Target: DUF1508 domain-containing protein, from Amycolatopsis: MARTPRFQLVDSANGTRWRLLGGNNLSLGGSAGTFRDATECAGAILRLRATVAGLTAEFSHTSGGSWRWLLYADAELVAVAGRGYGRKVEARQGLDRFRAAVPVAGLPGEERIADWRTKYRMDTRPGSR

Starting antibody Fv, heavy chain (H:) then light chain (L:): VH: EVQLVESGGGLVQPGGSLRLSCAASGFTISSVEMSWVRQAPGKGLEWVSVIRSDGRTNYADSVKGRFTISRHNSKNTLYLQMNSLRAEDTAVYYCARNRRGSLVWGQGTTVTVSS VL: DIVMTQSPSFLSASVGDRVTITCRASQGNDYNVAWYQQKPGKAPKLLIYAIETLASGVPSRFSGSGSGTEFTLTISSLQPEDFATYYCQQLHQGSRITFGQGTKLEIK

Structure prediction before any mutation:
Amino acid sequence: MARTPRFQLVDSANGTRWRLLGGNNLSLGGSAGTFRDATECAGAILRLRATVAGLTAEFSHTSGGSWRWLLYADAELVAVAGRGYGRKVEARQGLDRFRAAVPVAGLPGEERIADWRTKYRMDTRPGSR
Amino acid sequence: EVQLVESGGGLVQPGGSLRLSCAASGFTISSVEMSWVRQAPGKGLEWVSVIRSDGRTNYADSVKGRFTISRHNSKNTLYLQMNSLRAEDTAVYYCARNRRGSLVWGQGTTVTVSS
Amino acid sequence: DIVMTQSPSFLSASVGDRVTITCRASQGNDYNVAWYQQKPGKAPKLLIYAIETLASGVPSRFSGSGSGTEFTLTISSLQPEDFATYYCQQLHQGSRITFGQGTKLEIK
Repeated sequence: MARTPRFQLVDSANGTRWRLLGGNNLSLGGSAGTFRDATECAGAILRLRATVAGLTAEFSHTSGGSWRWLLYADAELVAVAGRGYGRKVEARQGLDRFRAAVPVAGLPGEERIADWRTKYRMDTRPGSR
Repeated sequence: EVQLVESGGGLVQPGGSLRLSCAASGFTISSVEMSWVRQAPGKGLEWVSVIRSDGRTNYADSVKGRFTISRHNSKNTLYLQMNSLRAEDTAVYYCARNRRGSLVWGQGTTVTVSS
Repeated sequence: DIVMTQSPSFLSASVGDRVTITCRASQGNDYNVAWYQQKPGKAPKLLIYAIETLASGVPSRFSGSGSGTEFTLTISSLQPEDFATYYCQQLHQGSRITFGQGTKLEIK
């Protein structure tokens, strides 16, 4: 059985960002930028939930040959695919999964993760990449 | 084809006013974000102002309170009203469409603020 | 406020060279990064958006990369038409925009 999708906050030296994990615990997508702190980042998640259906989608073919979906609020890039895809249609399917997960995904609790490799015992984590 | 044509530049004395216009074609100006960007002679690019699709605006600190960005949707035209002009406002002013975190630029119009 | 610091300010190179131009943001890990080319007397032209995406019609010798606070534009083999000034750009919340100070690329 797949887990319920959920948002996670990710702390780094450069601030806090969010990612959305799917039922298989893989990233469906993440914030395009960083936020000053966890409170601002959580606010951005709430704004995303209110607006995701109306965001404008673009599909980027990267110089490395993969495809990524991009979501825009007006001209501001707000969310990006969690991975590259081999074909544009696969990126579109990934976006569809992301959009479907956003309204039902669990909001971040008080747990925060630092770097993707490490986790503080007291829920204080180092920066991530 | 997207085109942006600026006009209204010229020579003006310090403390004076000018209104720049930007005629847009190939898209509907009210459905996108639009910016003004300037470039002083021999200098880099400086963002001036944005009007968002919902009508909200933001300004660079250097022009806030003196410049007003606006648009006339039925004329598909963007404006920059510049008041209390200073010598440091001398530049080429570009109209730009914001898209995908980036800009599509017009040709520019020159403003010179000099006694 | 957010600052984009571009280096080098000036670069001298030969046709066929590989060159790299770097921008460092004071606040980072943001996909809202773009690169522009500007020739004298002309408006800037978009090369790269979303860090690594080539704009339509831009030659494949141009590429972008970056993460965190550091972003790069690379030209893999300079052509005569590539001598110009290059700017990086970041778009922030509220659609505010910051540019790097520019890199002038001249023929050696």

Every structure and binding effect described here was computed, not measured in a laboratory. Residues are numbered sequentially along each chain shown, and the reference is the best design so far, beginning with the one above.

### H:G101F + L:E52F

The first mutant placed phenylalanine at H:101 in CDR-H3 and at L:52 in CDR-L2. Its predicted affinity was about level with the starting design, which stayed the reference. H:G101 had paired backbone to backbone with target A75, while L:E52 had lain against target T62. In the mutant the whole antibody sat differently: H:F101 rested on target A42, L46, L107 and P108, and L:F52 on target R49 and P103. The two large aromatic rings probably favored a greasier patch, giving up one set of contacts for another of similar predicted worth.

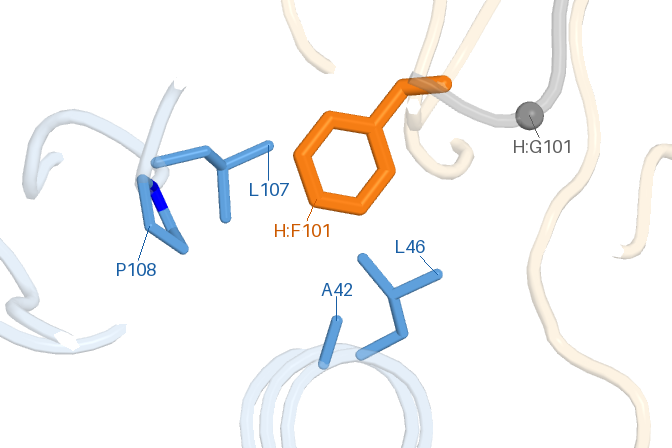
Close-up of H:G101F, with the old side chain in gray, the new one in orange and target residues A42, L46, L107 and P108 in blue. Throughout, dashed lines are the polar contacts of just the one model drawn; a bond that most other predictions lack is treated as absent in the text.

### L:D30Q + L:A50L

Here L:D30 in CDR-L1 became glutamine and L:A50 in CDR-L2 became leucine. The pair was predicted to weaken binding, so the reference was unchanged. L:D30 had sat against target G33, and L:A50 had only grazed target L70, Y72 and L77. The model reached no dependable placement for the mutant, so its new contacts cannot be read. One possible reason is that leucine was too bulky for the space beside L:A50, but the edits were not separated.

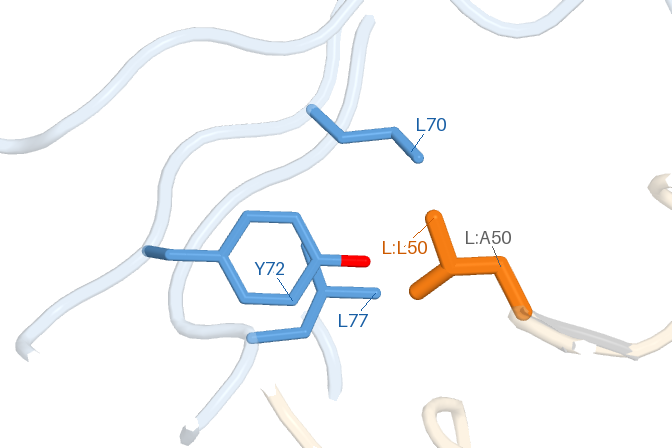
Close-up of L:A50L, with target residues L70, Y72 and L77.

### L:N32F + L:Y49T

This mutant exchanged L:N32 in CDR-L1 for phenylalanine and L:Y49, a framework residue, for threonine. The modelled interaction became far weaker, and the reference stayed put. The L:N32 side chain had hydrogen-bonded to the backbone of target L77 and packed against that residue; L:Y49 had made only slight contact with target Y72. Phenylalanine cannot form the hydrogen bond that asparagine made, which may account for part of the loss. How much came from L:Y49T is unknown, as the mutant's pose was too uncertain to interpret.

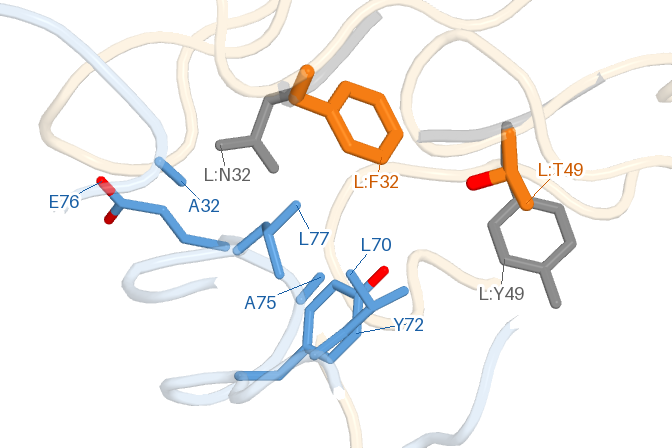
Close-up of L:N32F and L:Y49T, with target residues A32, L70, Y72, A75, E76 and L77.

### H:G101A + L:E52D

Two small changes came together: alanine at H:101 and aspartate at L:52. This mutant was predicted to strengthen binding and became the new reference. H:A101 kept the backbone pairing with target A75. L:D52 still packed on target T62 and also formed a salt bridge with target R68, which L:E52 had not made. That added charge pairing is a plausible source of the gain, though the alanine may have contributed too.

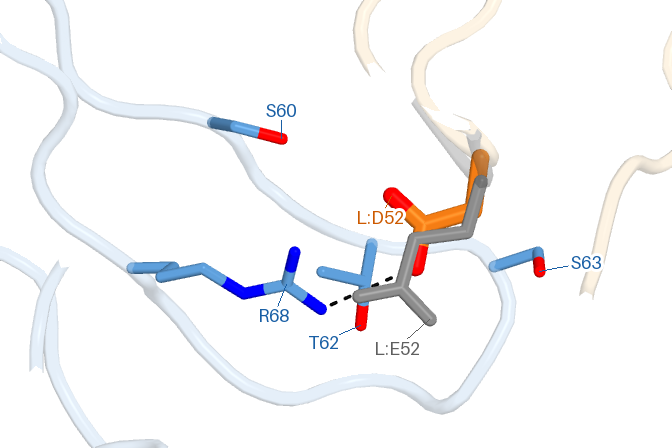
Close-up of L:E52D, with target residues S60, T62, S63 and R68.

### L:Y49N + L:L91A

Next, L:Y49 became asparagine and L:L91, in CDR-L3, became alanine. Predicted affinity dropped steeply, and the reference was kept. In that reference L:Y49 hydrogen-bonded to target E58, and L:L91 packed against target E76. Both replacements are smaller, so lost contact surface is a reasonable suspicion, but the model gave no trustworthy pose to confirm it and the pair cannot be split.

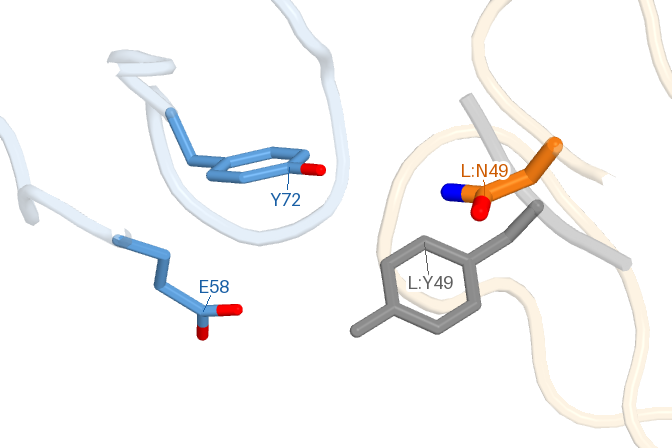
Close-up of L:Y49N, with target residues E58 and Y72.

### H:R99L + H:R100F

Both neighboring arginines of CDR-H3 were replaced, H:R99 by leucine and H:R100 by phenylalanine. The mutant ranked far lower in the predictions, leaving the reference in place. H:R99 had scarcely met target A75. H:R100 did much more, packing on target E58 and Y72 and forming a salt bridge with E58. Phenylalanine has no charge to offer that glutamate, which probably hurt, although the mutant's own contacts could not be resolved.

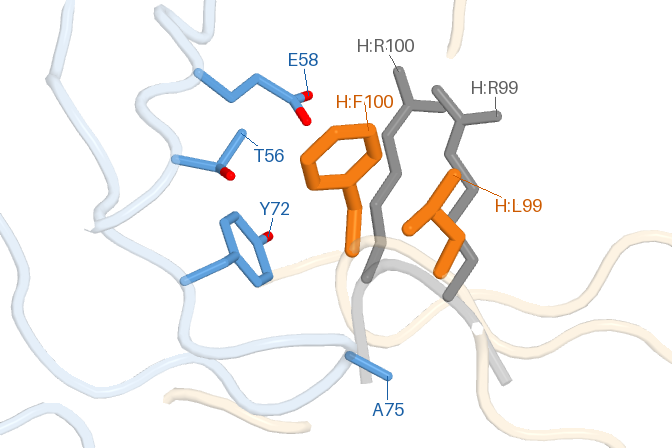
Close-up of H:R99L and H:R100F, with target residues T56, E58, Y72 and A75.

### H:R99E

This mutant had a single edit, reversing the charge at H:99 from arginine to glutamate. It was expected to enhance affinity and was carried forward as the new reference. The direct contacts do not explain why: arginine and glutamate alike made only marginal contact with target A75. Because the edit stood alone, the predicted gain belongs to it, but its cause remains open.

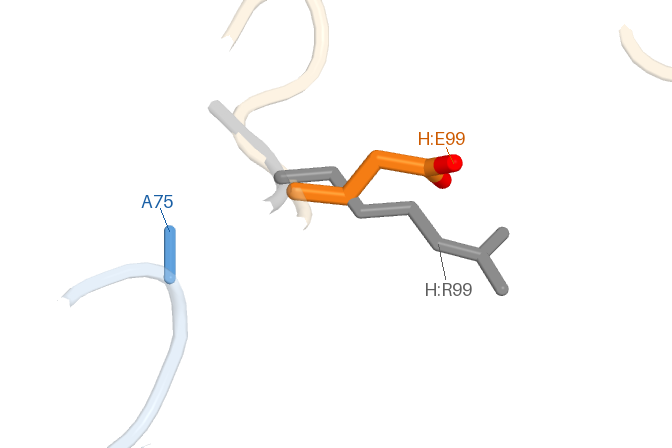
Close-up of H:R99E, with target residue A75.

### H:S53D + L:Q93E

Here H:S53 in CDR-H2 became aspartate and L:Q93 in CDR-L3 became glutamate. The pair was predicted to weaken binding severely, so the reference remained. H:S53 had hydrogen-bonded to target D74, and L:Q93 had come only loosely near target R47. Aspartate at H:53 would bring a negative charge close to the negative D74, a likely source of repulsion. Glutamate near R47 looks reasonable on charge alone, but with no reliable pose its share of the result is unclear.

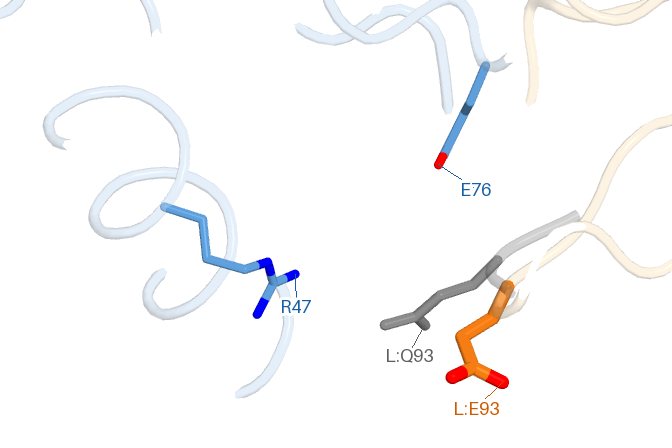
Close-up of L:Q93E, with target residues R47 and E76.

### L:D30T

L:D30 was tried again, this time alone and as threonine. Predicted affinity barely moved, and the reference kept its aspartate. L:D30 had paired with target A32 backbone to backbone; L:T30 instead used its side chain to hydrogen-bond to the A32 backbone. Elsewhere, L:T69 lost its packing on target N14. One polar link to A32 replacing another may be why the prediction hardly changed.

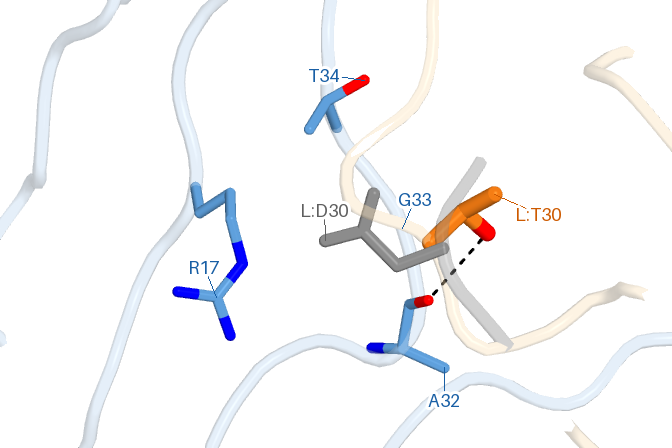
Close-up of L:D30T, with target residues R17, A32, G33 and T34.

### H:R100L + L:A50Y

This mutant put leucine at H:100 and tyrosine at L:50. The modelled interaction was much weaker, and the reference stood. H:R100 had held its salt bridge with target E58 and packed on E58 and Y72, while L:A50 made light contact with target R68, L70, Y72 and L77. Leucine removes the positive charge facing E58, and tyrosine is far larger than alanine. Either could have done the damage, and no settled pose was available to tell them apart.

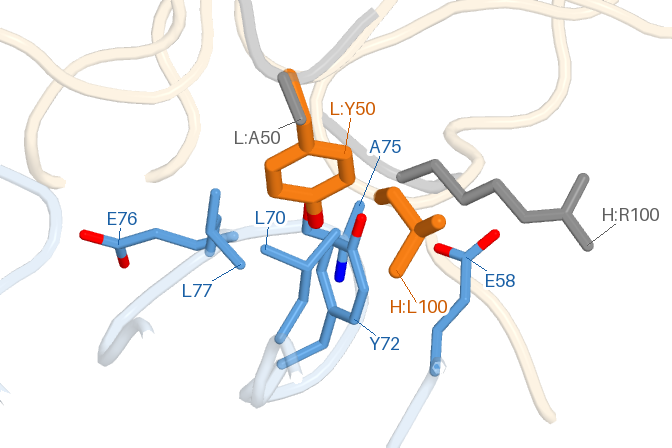
Close-up of H:R100L and L:A50Y, with target residues E58, L70, Y72, A75, E76 and L77.

### H:E33Y + H:S53N

Tyrosine replaced H:E33 in CDR-H1, and asparagine replaced H:S53. The mutant was predicted to bind about as well as the reference, which was retained. H:E33 had packed on target D74 despite their like charges; H:Y33 packed on D74, A75 and E76. H:N53 preserved the hydrogen bond to D74. L:S95 gained a hydrogen bond to target E76, but L:N32 lost its packing on target L77. These gains and losses may have roughly canceled.

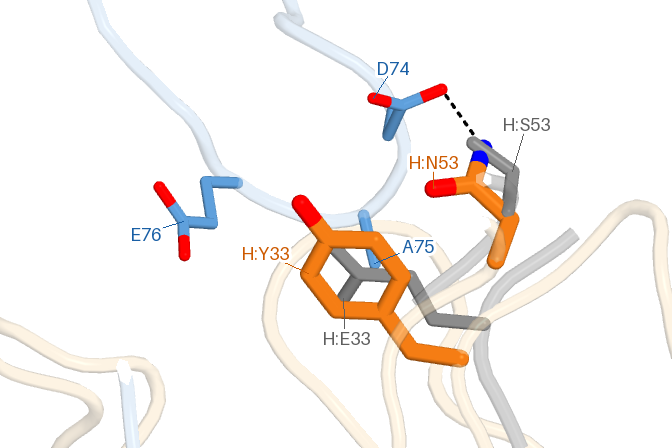
Close-up of H:E33Y and H:S53N, with target residues D74, A75 and E76.

### H:S53K + H:R100E

Two charge changes followed, lysine at H:53 and glutamate at H:100. Predicted affinity was far lower, and the reference did not change. H:S53 had hydrogen-bonded to target D74, and H:R100 had bridged to target E58. Glutamate at H:100 would set like charges against each other at E58, the likelier problem. Lysine near D74 has a favorable charge, yet it did not rescue the mutant, whose pose stayed unresolved.

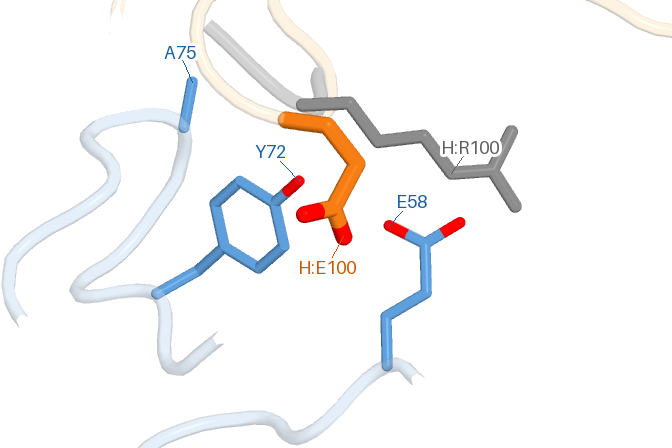
Close-up of H:R100E, with target residues E58, Y72 and A75.

### H:N98L + L:I51L

This mutant placed leucine at H:98 in CDR-H3 and at L:51 in CDR-L2. It was predicted to bind more strongly and became the reference. H:N98 had scarcely reached target A75, whereas H:L98 packed on it. L:51 had no steady target contact before or after. Elsewhere, the H:E33 side chain gained a hydrogen bond to the A75 backbone, and L:D30 formed a salt bridge with target R17. The nonpolar match between leucine and alanine probably helped, but L:I51L was not tested separately.

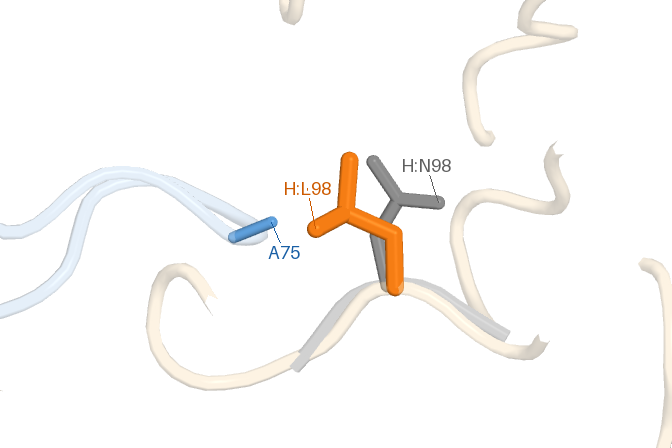
Close-up of H:N98L, with target residue A75.

### H:E33D + H:S53T

H:E33 was shortened to aspartate and H:S53 became threonine. Predicted affinity was essentially unchanged, so the reference stayed. H:E33 had packed on target A75 and hydrogen-bonded to its backbone, but H:D33 only skimmed it. H:T53 likewise lost the hydrogen bond to target D74, keeping slight contact. The contacts alone would suggest a loss, and they do not explain why none was predicted.

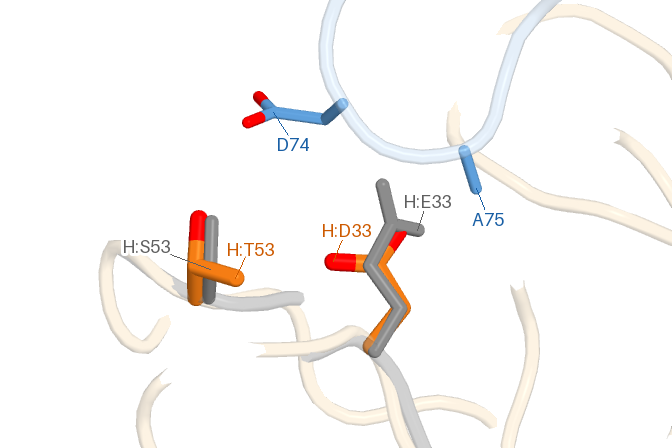
Close-up of H:E33D and H:S53T, with target residues D74 and A75.

### L:L91Y

The last mutant changed L:L91 to tyrosine. It ranked level with the reference in the predictions, and leucine was kept. Both side chains packed on target E76. Other contacts disappeared: the H:E33 hydrogen bond to the A75 backbone, H:L98 packing on A75, and L:Y31 packing on target L77. Tyrosine's extra size may have brought compensating benefits, but the contacts do not show them.

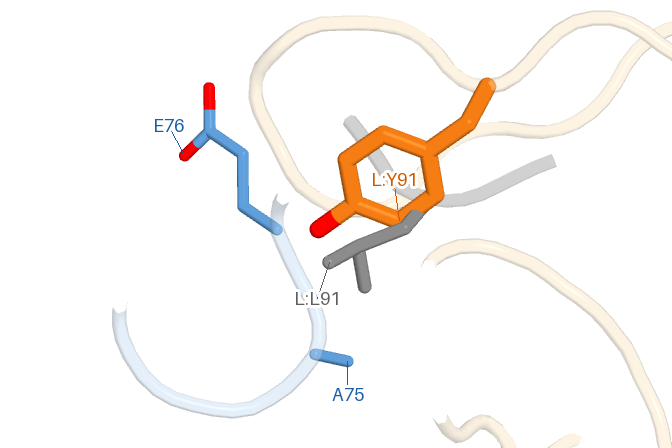
Close-up of L:L91Y, with target residues A75 and E76.

### The final design

The best design overall is the mutant that introduced H:N98L + L:I51L, which also carries H:R99E, H:G101A and L:E52D. It is predicted to bind far more strongly than the starting antibody.

Final antibody Fv, heavy chain then light chain: VH: EVQLVESGGGLVQPGGSLRLSCAASGFTISSVEMSWVRQAPGKGLEWVSVIRSDGRTNYADSVKGRFTISRHNSKNTLYLQMNSLRAEDTAVYYCARLERASLVWGQGTTVTVSS VL: DIVMTQSPSFLSASVGDRVTITCRASQGNDYNVAWYQQKPGKAPKLLIYALDTLASGVPSRFSGSGSGTEFTLTISSLQPEDFATYYCQQLHQGSRITFGQGTKLEIK

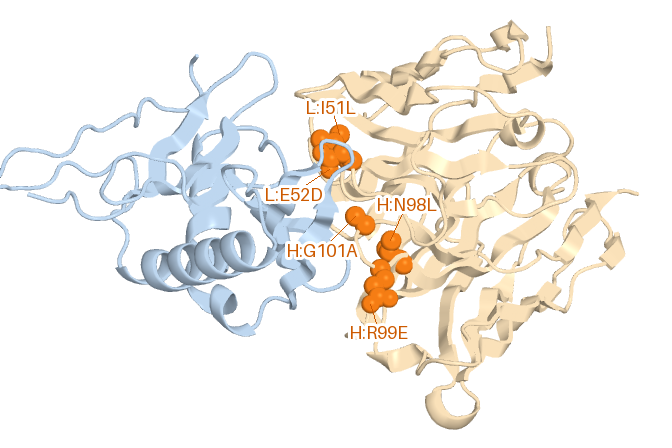
The whole final complex, with the target in pale blue, the binder in pale orange and the side chains that differ from the start as orange spheres.

### What this target wants from a binder

The predictions favor a positive side chain at H:100, where arginine meets target E58 and Y72. Leucine, phenylalanine and glutamate there all accompanied large predicted losses, though always beside a second edit. Nearby, they favor a small residue at H:101 that keeps the backbone pairing with A75, and a nonpolar one at H:98 to pack on A75. Glutamate suits H:99, for reasons the contacts do not reveal.

Around D74, a small, uncharged polar residue at H:53 appears safest: serine, asparagine and threonine were all tolerated, while aspartate and lysine appeared only in mutants with large predicted losses. H:33 is more forgiving, since glutamate, tyrosine and aspartate ranked about equally.

On the light chain, the predictions favor keeping L:N32 for its hydrogen bond to the L77 backbone and L:Y49 for its contacts with E58. Aspartate at L:52 can pair with R68. L:D30 can pair with R17, though threonine was tolerated before that bridge appeared. L:91 accepts leucine or tyrosine against E76; alanine is doubtful, having been tried only alongside L:Y49N. It also seems wise to leave L:50 small, as both larger residues came with predicted losses, again in paired edits.

The broad lesson is to match charge at E58 and R68, keep nonpolar contact at A75, and avoid placing bulk or like charge where the interface is already close.